CopG-family ribbon-helix-helix protein and an 84-residue minibinder

The target is a ribbon-helix-helix protein of the CopG family, and the sequence shown may be one domain of it.

Target sequence: MPTISARIPEDLEAELEEYLESERINRSTAVRKLLAEGLNEWRRERAIDRFADGEVSLAKAAELAGVSVWEFADLVKEVDDAWVSADHLEADLDEL

Starting minibinder: SVPNVTIIEDEDNVTVIFSLDDDDDDDDEEVTFRFPKKYQRQIDRIIVRQRLREKQKGLDSKSAFDFVVDIMQRVAEKIRRKEQ

A model of the two together, with the target as the first chain:
């Protein structure tokens, strides 16, 4: 299991201590959890961008984001309502 | 419960499977659509938009399934005509 280390500002360290107390977990566990959550969020944002740009298919984007196709559709709505407006469904059908 | 969607891609085709899996219902339903891969982006967009439309309408699971099947049947017909 690899070890990582980083220097962090005092205000961030204070927030980490508050988090430890709130979640009732040790520092090592908290860091792993926060890092995993941050990377998951980054992965999801990247998958959405690549899907919107046409670089990956819907199925591939959902796979990259680690979610179901329906969960991915919900994430896309949150980022770009104009792209996925339900009012455009009939126009999509007409463009085929 | 809501209808499930599975998308399977190979070199030439995209296959889209919608299924309704309800423990309270003896009648499990599944419908499969297969399209040429060149339509992948249009189909992906339609899948996302129909999902958002059904949520906007607040449909129950059976009605949502019927709605998505209707949309995809219309897609299949338009693509079939273009491929003639």
């Amino acid at each position: 299991m690899p070890t990582i280390s980083a220097r962090i500002p005092e205000d961030l360290e204070a927030e980490l201590e508050e988090y430890l107390e709130s979640e009732r977990i040790n520092r090592s566990t908290a860091v792993r959890k926060l890092l995993a959550e941050g990377l998951n969020e980054w992965r999801r944002e990247r998958a959405i961008d690549r899907f919107a740009d046409g670089e990956v298919s819907l199925a591939k984007a959902a796979e990259l984001a680690g979610v179901s196709v329906w969960e991915f559709a919900d994430l896309v709505k949150e980022v770009d309502d104009a792209w996925v407006s339900a009012d455009h469904l009939e126009a999509d059908l007409d463009e085929l | 419960s809501v209808p499930n969607v599975t998308i399977i891609e190979d070199e030439d085709n995209v296959t889209v499977i919608f299924s309704l899996d309800d423990d309270d219902d003896d009648d499990d339903e599944e419908v499969t659509f297969r399209f040429p891969k060149k339509y992948q982006r249009q189909i992906d967009r339609i899948i996302v938009r129909q999902r958002l439309r059904e949520k906007q309408k607040g449909l129950d699971s059976k009605s949502a399934f019927d709605f998505v099947v209707d949309i995809m049947q219309r897609v299949a017909e338009k693509i079939r005509r273009k491929e003639q």

Both the structures and the binding outcomes described here were computed from models of the target and binder together; none of them was measured.

The first round tried P3L, in the loop ahead of the binder's first strand. In simulations of the complex with the target, this variant bound as favorably as the starting design, which stayed on as the template. P3 had made a hydrogen bond through its own backbone to the target's W70, while L3 rested its side chain against that same tryptophan. One kind of contact probably made up for the other.

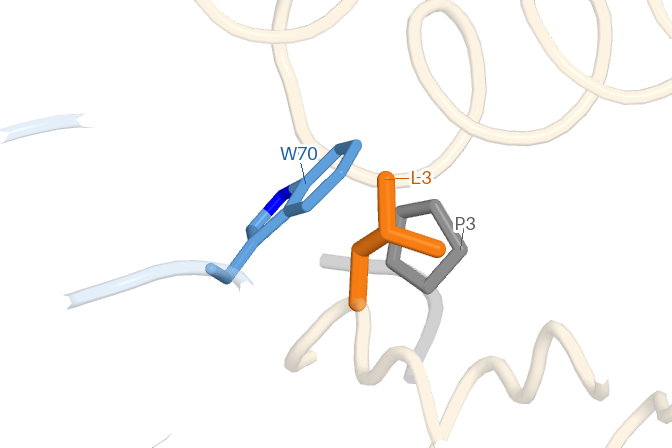
Close-up of P3L beside the target's W70, with the old side chain in gray, the new one in orange and the target's residues in blue. In every panel, a dashed line is a polar contact in that particular model; the description keeps to bonds found in a majority of the models.

Next came V48A, in the middle of the binder's first helix. The substitution was predicted to be a loss for binding, and the template was unchanged. V48 had sat against F51, L58 and A73 of the target. The model of the variant was too uncertain to show what replaced those contacts, but alanine is smaller than valine and probably filled the greasy pocket less well.

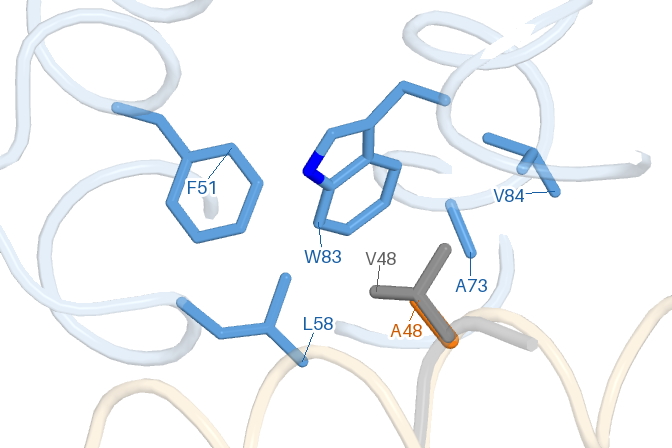
Close-up of V48A, with the target's F51, L58, A73, W83 and V84 drawn.

D44E followed, one helical turn earlier. Under this substitution the interface was predicted to become weaker, so D44 was kept. The D44 side chain had hydrogen-bonded to the backbone of the target's L58 and also lay against F51 and L58. Glutamate has the same charge but is longer, and the added length may not have suited so close a fit. The variant's pose was again not reliable enough to check this.

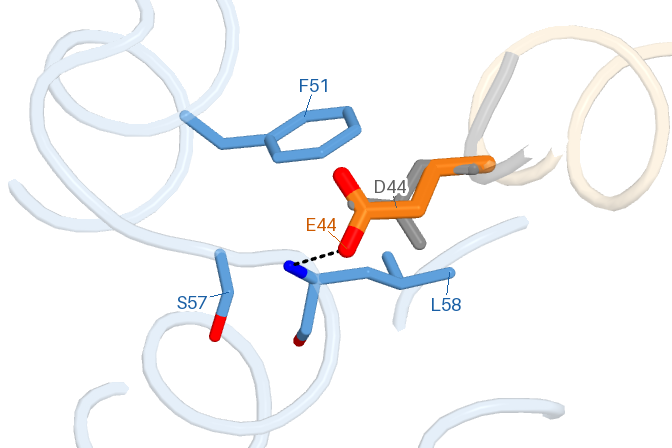
Close-up of D44E, with the target's F51, S57 and L58 drawn.

K78R was made in the second helix. Predicted binding by this variant resembled that of the running best, and the template stayed as it was. K78 had lain along the target's L93 and L96. R78 kept L93, added a hydrogen bond to that residue's backbone and formed a salt bridge with D94, but let go of L96. The new polar contacts brought no predicted benefit, perhaps because they lay where water could compete for them.

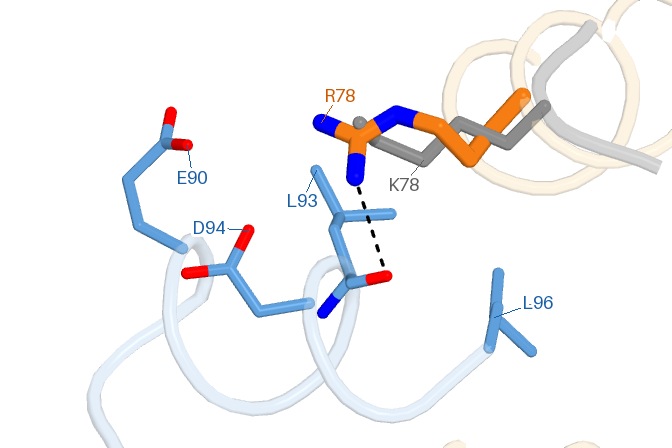
Close-up of K78R, with the target's E90, L93, D94 and L96 drawn.

R51I returned to the first helix. The variant's predicted binding to the target outperformed the running best by a large margin, and it became the new template. R51 had lain against W70; I51 kept that contact and added A73. Nearby, V48 now also reached V76, and L52 reached A73. The likely reason is that a greasy side chain suits this nonpolar surface better than a charged one, which must give up water to sit there.

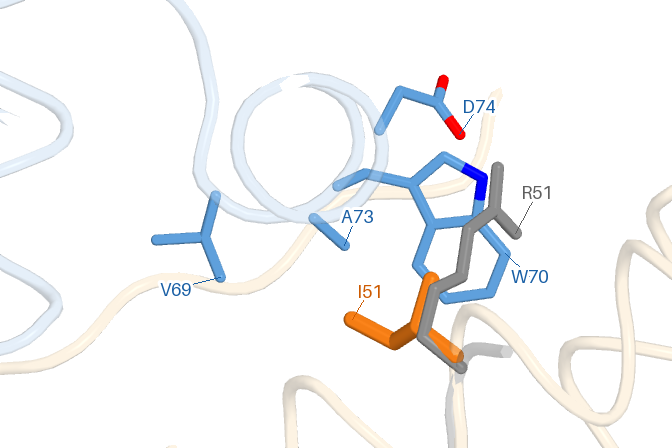
Close-up of R51I, with the target's V69, W70, A73 and D74 drawn.

With I51 in place, the next substitution was R41K, near the start of the first helix. The models suggested that the target would find it an unchanged partner, and R41 was retained. R41 had only grazed the target's A52, D53 and G54, and K41 was left near G54 alone. Both side chains are positively charged, and contacts this light probably counted for little.

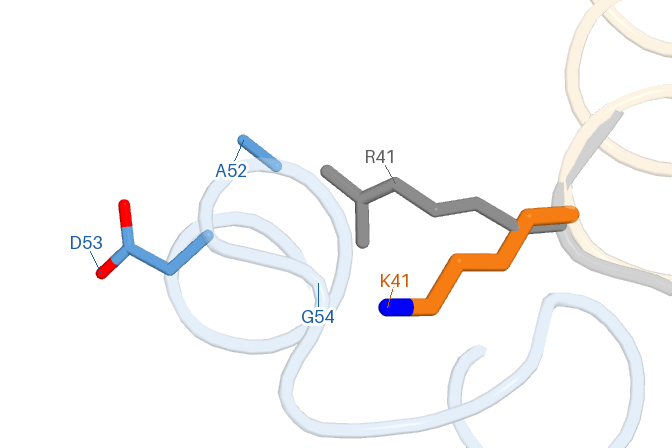
Close-up of R41K, with the target's A52, D53 and G54 drawn.

K55R, further along the same helix, was the following round. In simulations of the complex, it bound as favorably as the running best and was not carried forward. K55 had paired with the acidic D74 while also lying against W70 and hydrogen-bonding to its backbone. R55 kept the salt bridge but lost its own contacts with W70. Keeping the charge pair may have been enough to hold the prediction level.

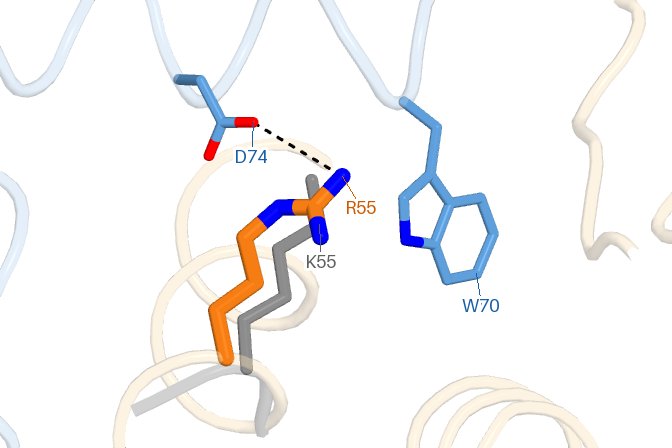
Close-up of K55R, with the target's W70 and D74 drawn.

Q40H, at the beginning of the first helix, was predicted to be binding-neutral, so the template did not change. Q40 had lightly touched the target's S57, and H40 did no more. Elsewhere the binder's E9 lost its hydrogen bond to S57, yet the prediction did not move, which suggests that polar contacts around this serine carried little weight.

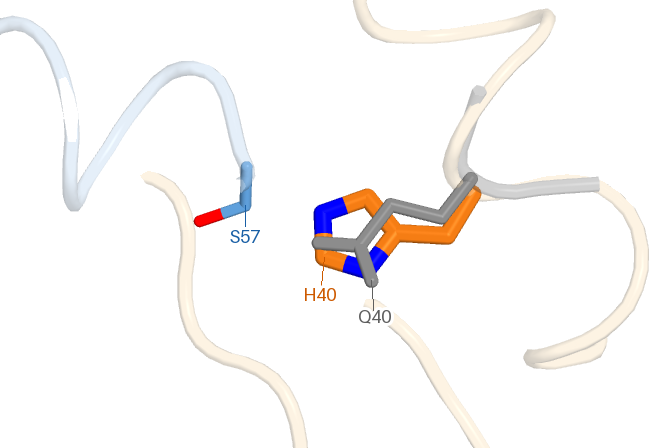
Close-up of Q40H, with the target's S57 drawn.

I46L was tested on the face of the first helix that looks toward the end of the target chain. Under this substitution the interface was predicted to become neither stronger nor weaker, and I46 remained. Both side chains lay against the target's D92. Isoleucine and leucine are equally greasy and equal in size, so a level result is unsurprising.

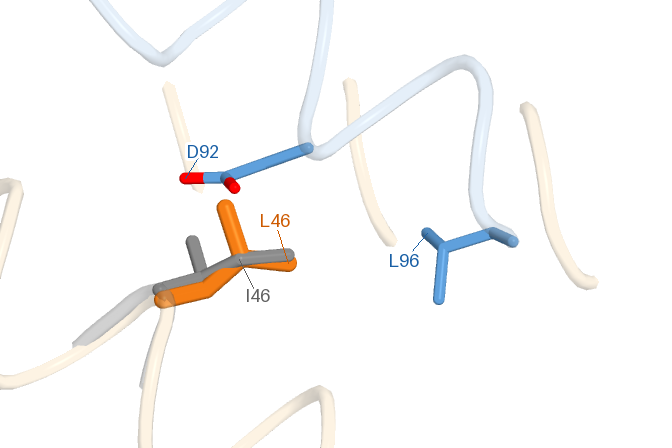
Close-up of I46L, with the target's D92 and L96 drawn.

The next round, A64L, enlarged a small side chain in the second helix. Predicted binding resembled that of the running best, and A64 stayed. Alanine had already touched the target's W70, and leucine touched the same residue and no other. The extra bulk apparently found no new surface to cover.

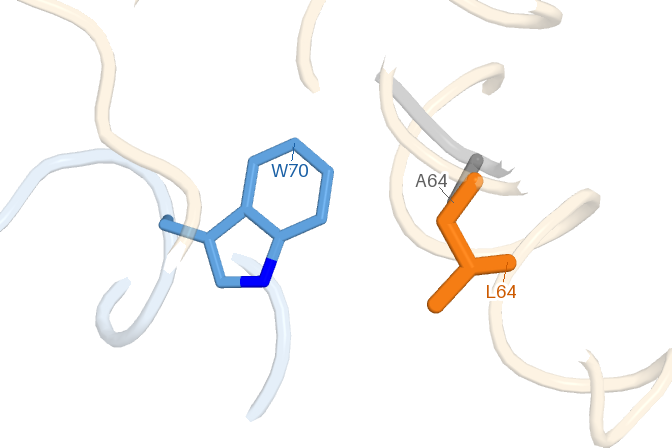
Close-up of A64L, with the target's W70 drawn.

R53E reversed a charge toward the far end of the first helix. The variant's predicted binding paralleled that of the running best, so R53 was kept. R53 had formed a salt bridge with the target's D87; E53 could not, and it merely came near H88. Since losing the charge pair cost nothing in the prediction, that pair was probably contributing little.

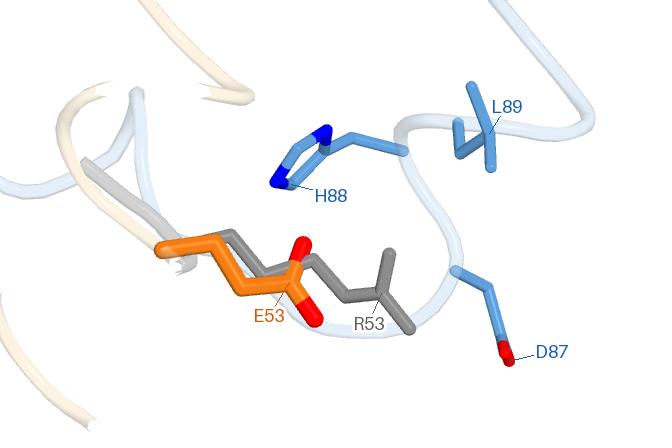
Close-up of R53E, with the target's D87, H88 and L89 drawn.

F65E replaced an aromatic side chain in the second helix with an acidic one. The models suggested that the target would find it an unchanged partner, and the template stood. F65 had only brushed the target's W70, and E65 had no lasting contact with the target at all. A residue this far out on the edge probably had little to lose.

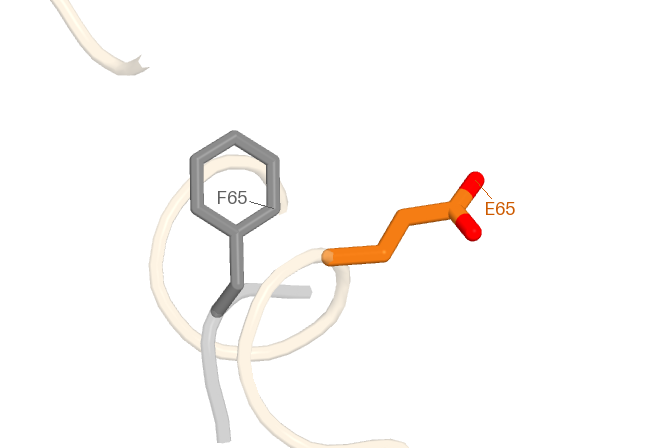
Close-up of F65E, with the old binder laid onto the new pose and no target residue close enough to be drawn.

I46M revisited position 46. In simulations of the complex, this variant bound as favorably as the running best, and I46 again stayed. M46 kept the contact with the target's D92 and gained one with L93, while elsewhere the binder's V5 lost W70 and Q50 lost L89. Those small exchanges may have canceled out.

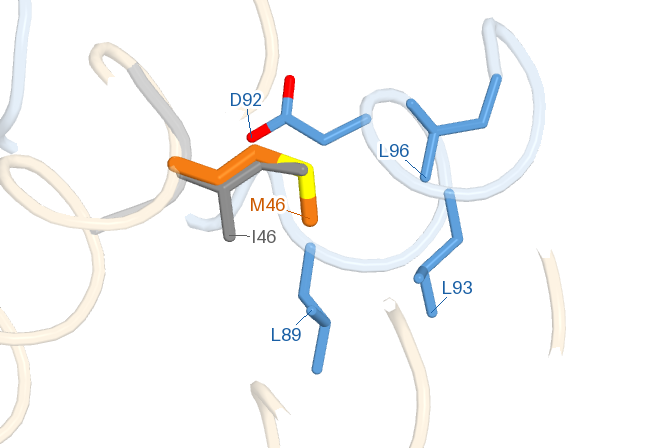
Close-up of I46M, with the target's L89, D92, L93 and L96 drawn.

K78H came back to the second helix. It was predicted to be binding-neutral and was not carried forward. In this template K78 touched L93 and L96, hydrogen-bonded to the backbone of L93 and paired with D94. H78 kept all of these except the salt bridge with D94. As with K78R, the prediction seemed indifferent to that charge pair.

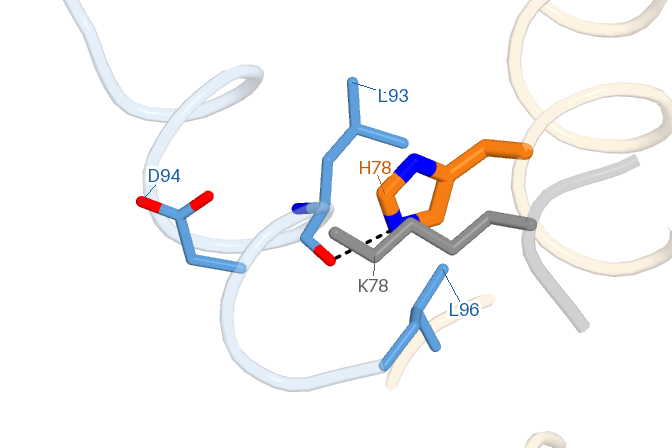
Close-up of K78H, with the target's L93, D94 and L96 drawn.

I7L was made in the binder's first strand. Under this substitution the interface was predicted to become neither stronger nor weaker, and I7 was retained. I7 had rested on the target's L58 and A59; L7 kept L58 and exchanged A59 for V69. One greasy contact replaced another, in keeping with the level result.

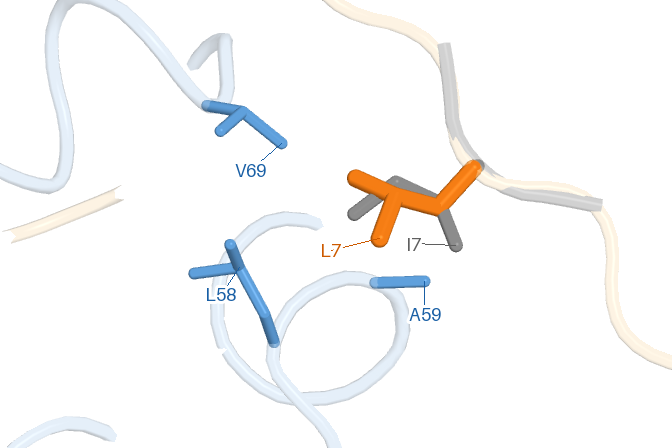
Close-up of I7L, with the target's L58, A59 and V69 drawn.

R53L tried a third side chain at position 53. Predicted binding by this variant surpassed that of the running best, a plain gain though not as large as the one from R51I, and it became the new template. R53's salt bridge with D87 was gone, and L53 instead sat against the target's S85, A86 and L89. Because E53 had shown that losing the arginine alone changed nothing, the gain probably came from leucine's greasy contacts.

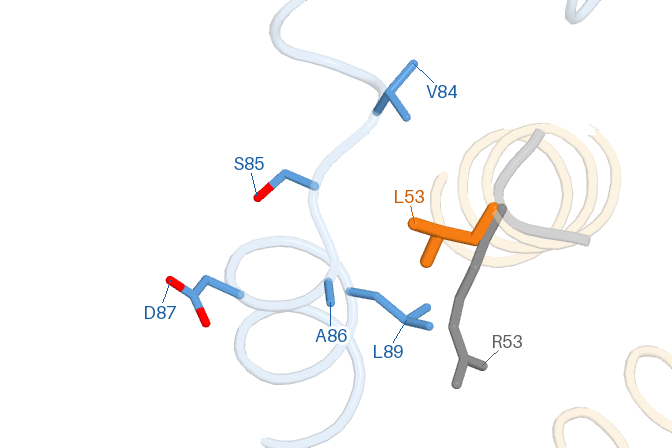
Close-up of R53L, with the target's V84, S85, A86, D87 and L89 drawn.

N4S, in the first strand, was then tested on the template carrying I51 and L53. The variant's predicted binding underperformed the running best, so N4 was kept. Neither N4 nor S4 had a steady contact with the target. In the variant's model, the binder's I46 lost L89, L93 and L96, while K78 regained its polar contacts with L93 and D94. The contacts do not show how a change at position 4 would cause this, and the loss remains unexplained.

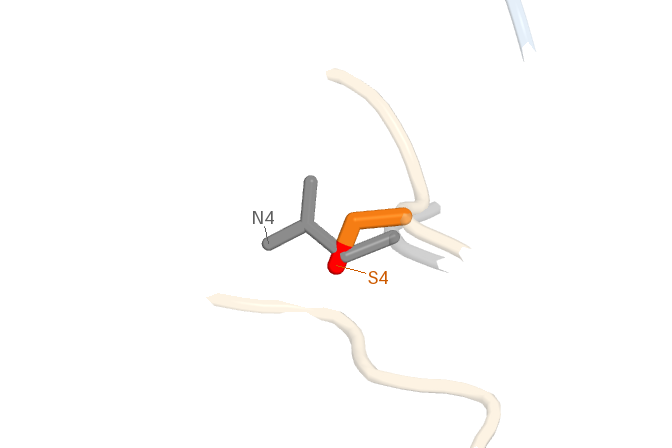
Close-up of N4S, with no target residue close enough to be drawn.

The best design overall was therefore the starting sequence with R51I/R53L, predicted to bind far better than the original.

Final minibinder: SVPNVTIIEDEDNVTVIFSLDDDDDDDDEEVTFRFPKKYQRQIDRIIVRQILLEKQKGLDSKSAFDFVVDIMQRVAEKIRRKEQ

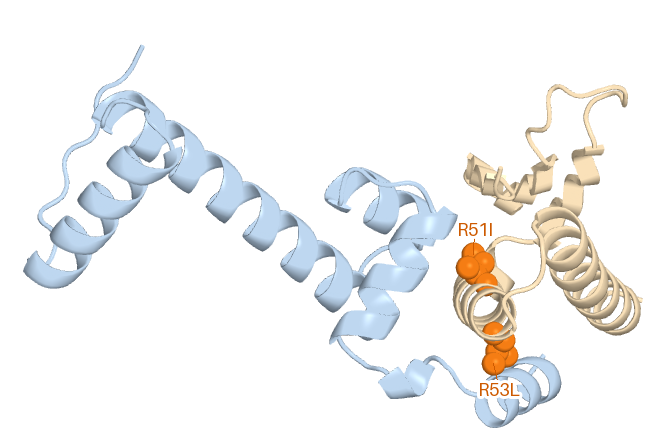
The whole final complex, with the target in pale blue, the binder in pale orange and the side chains that differ from the start shown as orange spheres.

For this target, the predictions favor a binder whose first helix presents greasy side chains to the target's nonpolar surface. Position 51, facing W70 and A73, did much better with isoleucine than with arginine. Position 53, near A86 and L89, favored leucine, while arginine and glutamate came out level. Position 48 needs at least the bulk of valine to fill the space among F51, L58 and A73, and position 44 favors the short, acidic aspartate that bonds to the backbone of L58.

Other positions were more forgiving. Position 46 accepted isoleucine, leucine or methionine, position 7 accepted isoleucine or leucine, and position 78 accepted lysine, arginine or histidine. Position 55 did equally well with lysine or arginine, both of which pair with D74. In the final model R45 and R49 also pair with D92, and R74 with E90, which fits the acidic character of that region, but none of these three was tested by substitution.

What the predictions advise against is leaving a charge at position 51, trimming V48, lengthening D44, or expecting a new salt bridge at the rim, such as the one from R78 to D94, to improve binding by itself. N4 is also best left alone, though the reason is unclear. Whether any of these designs binds the real protein is still unknown.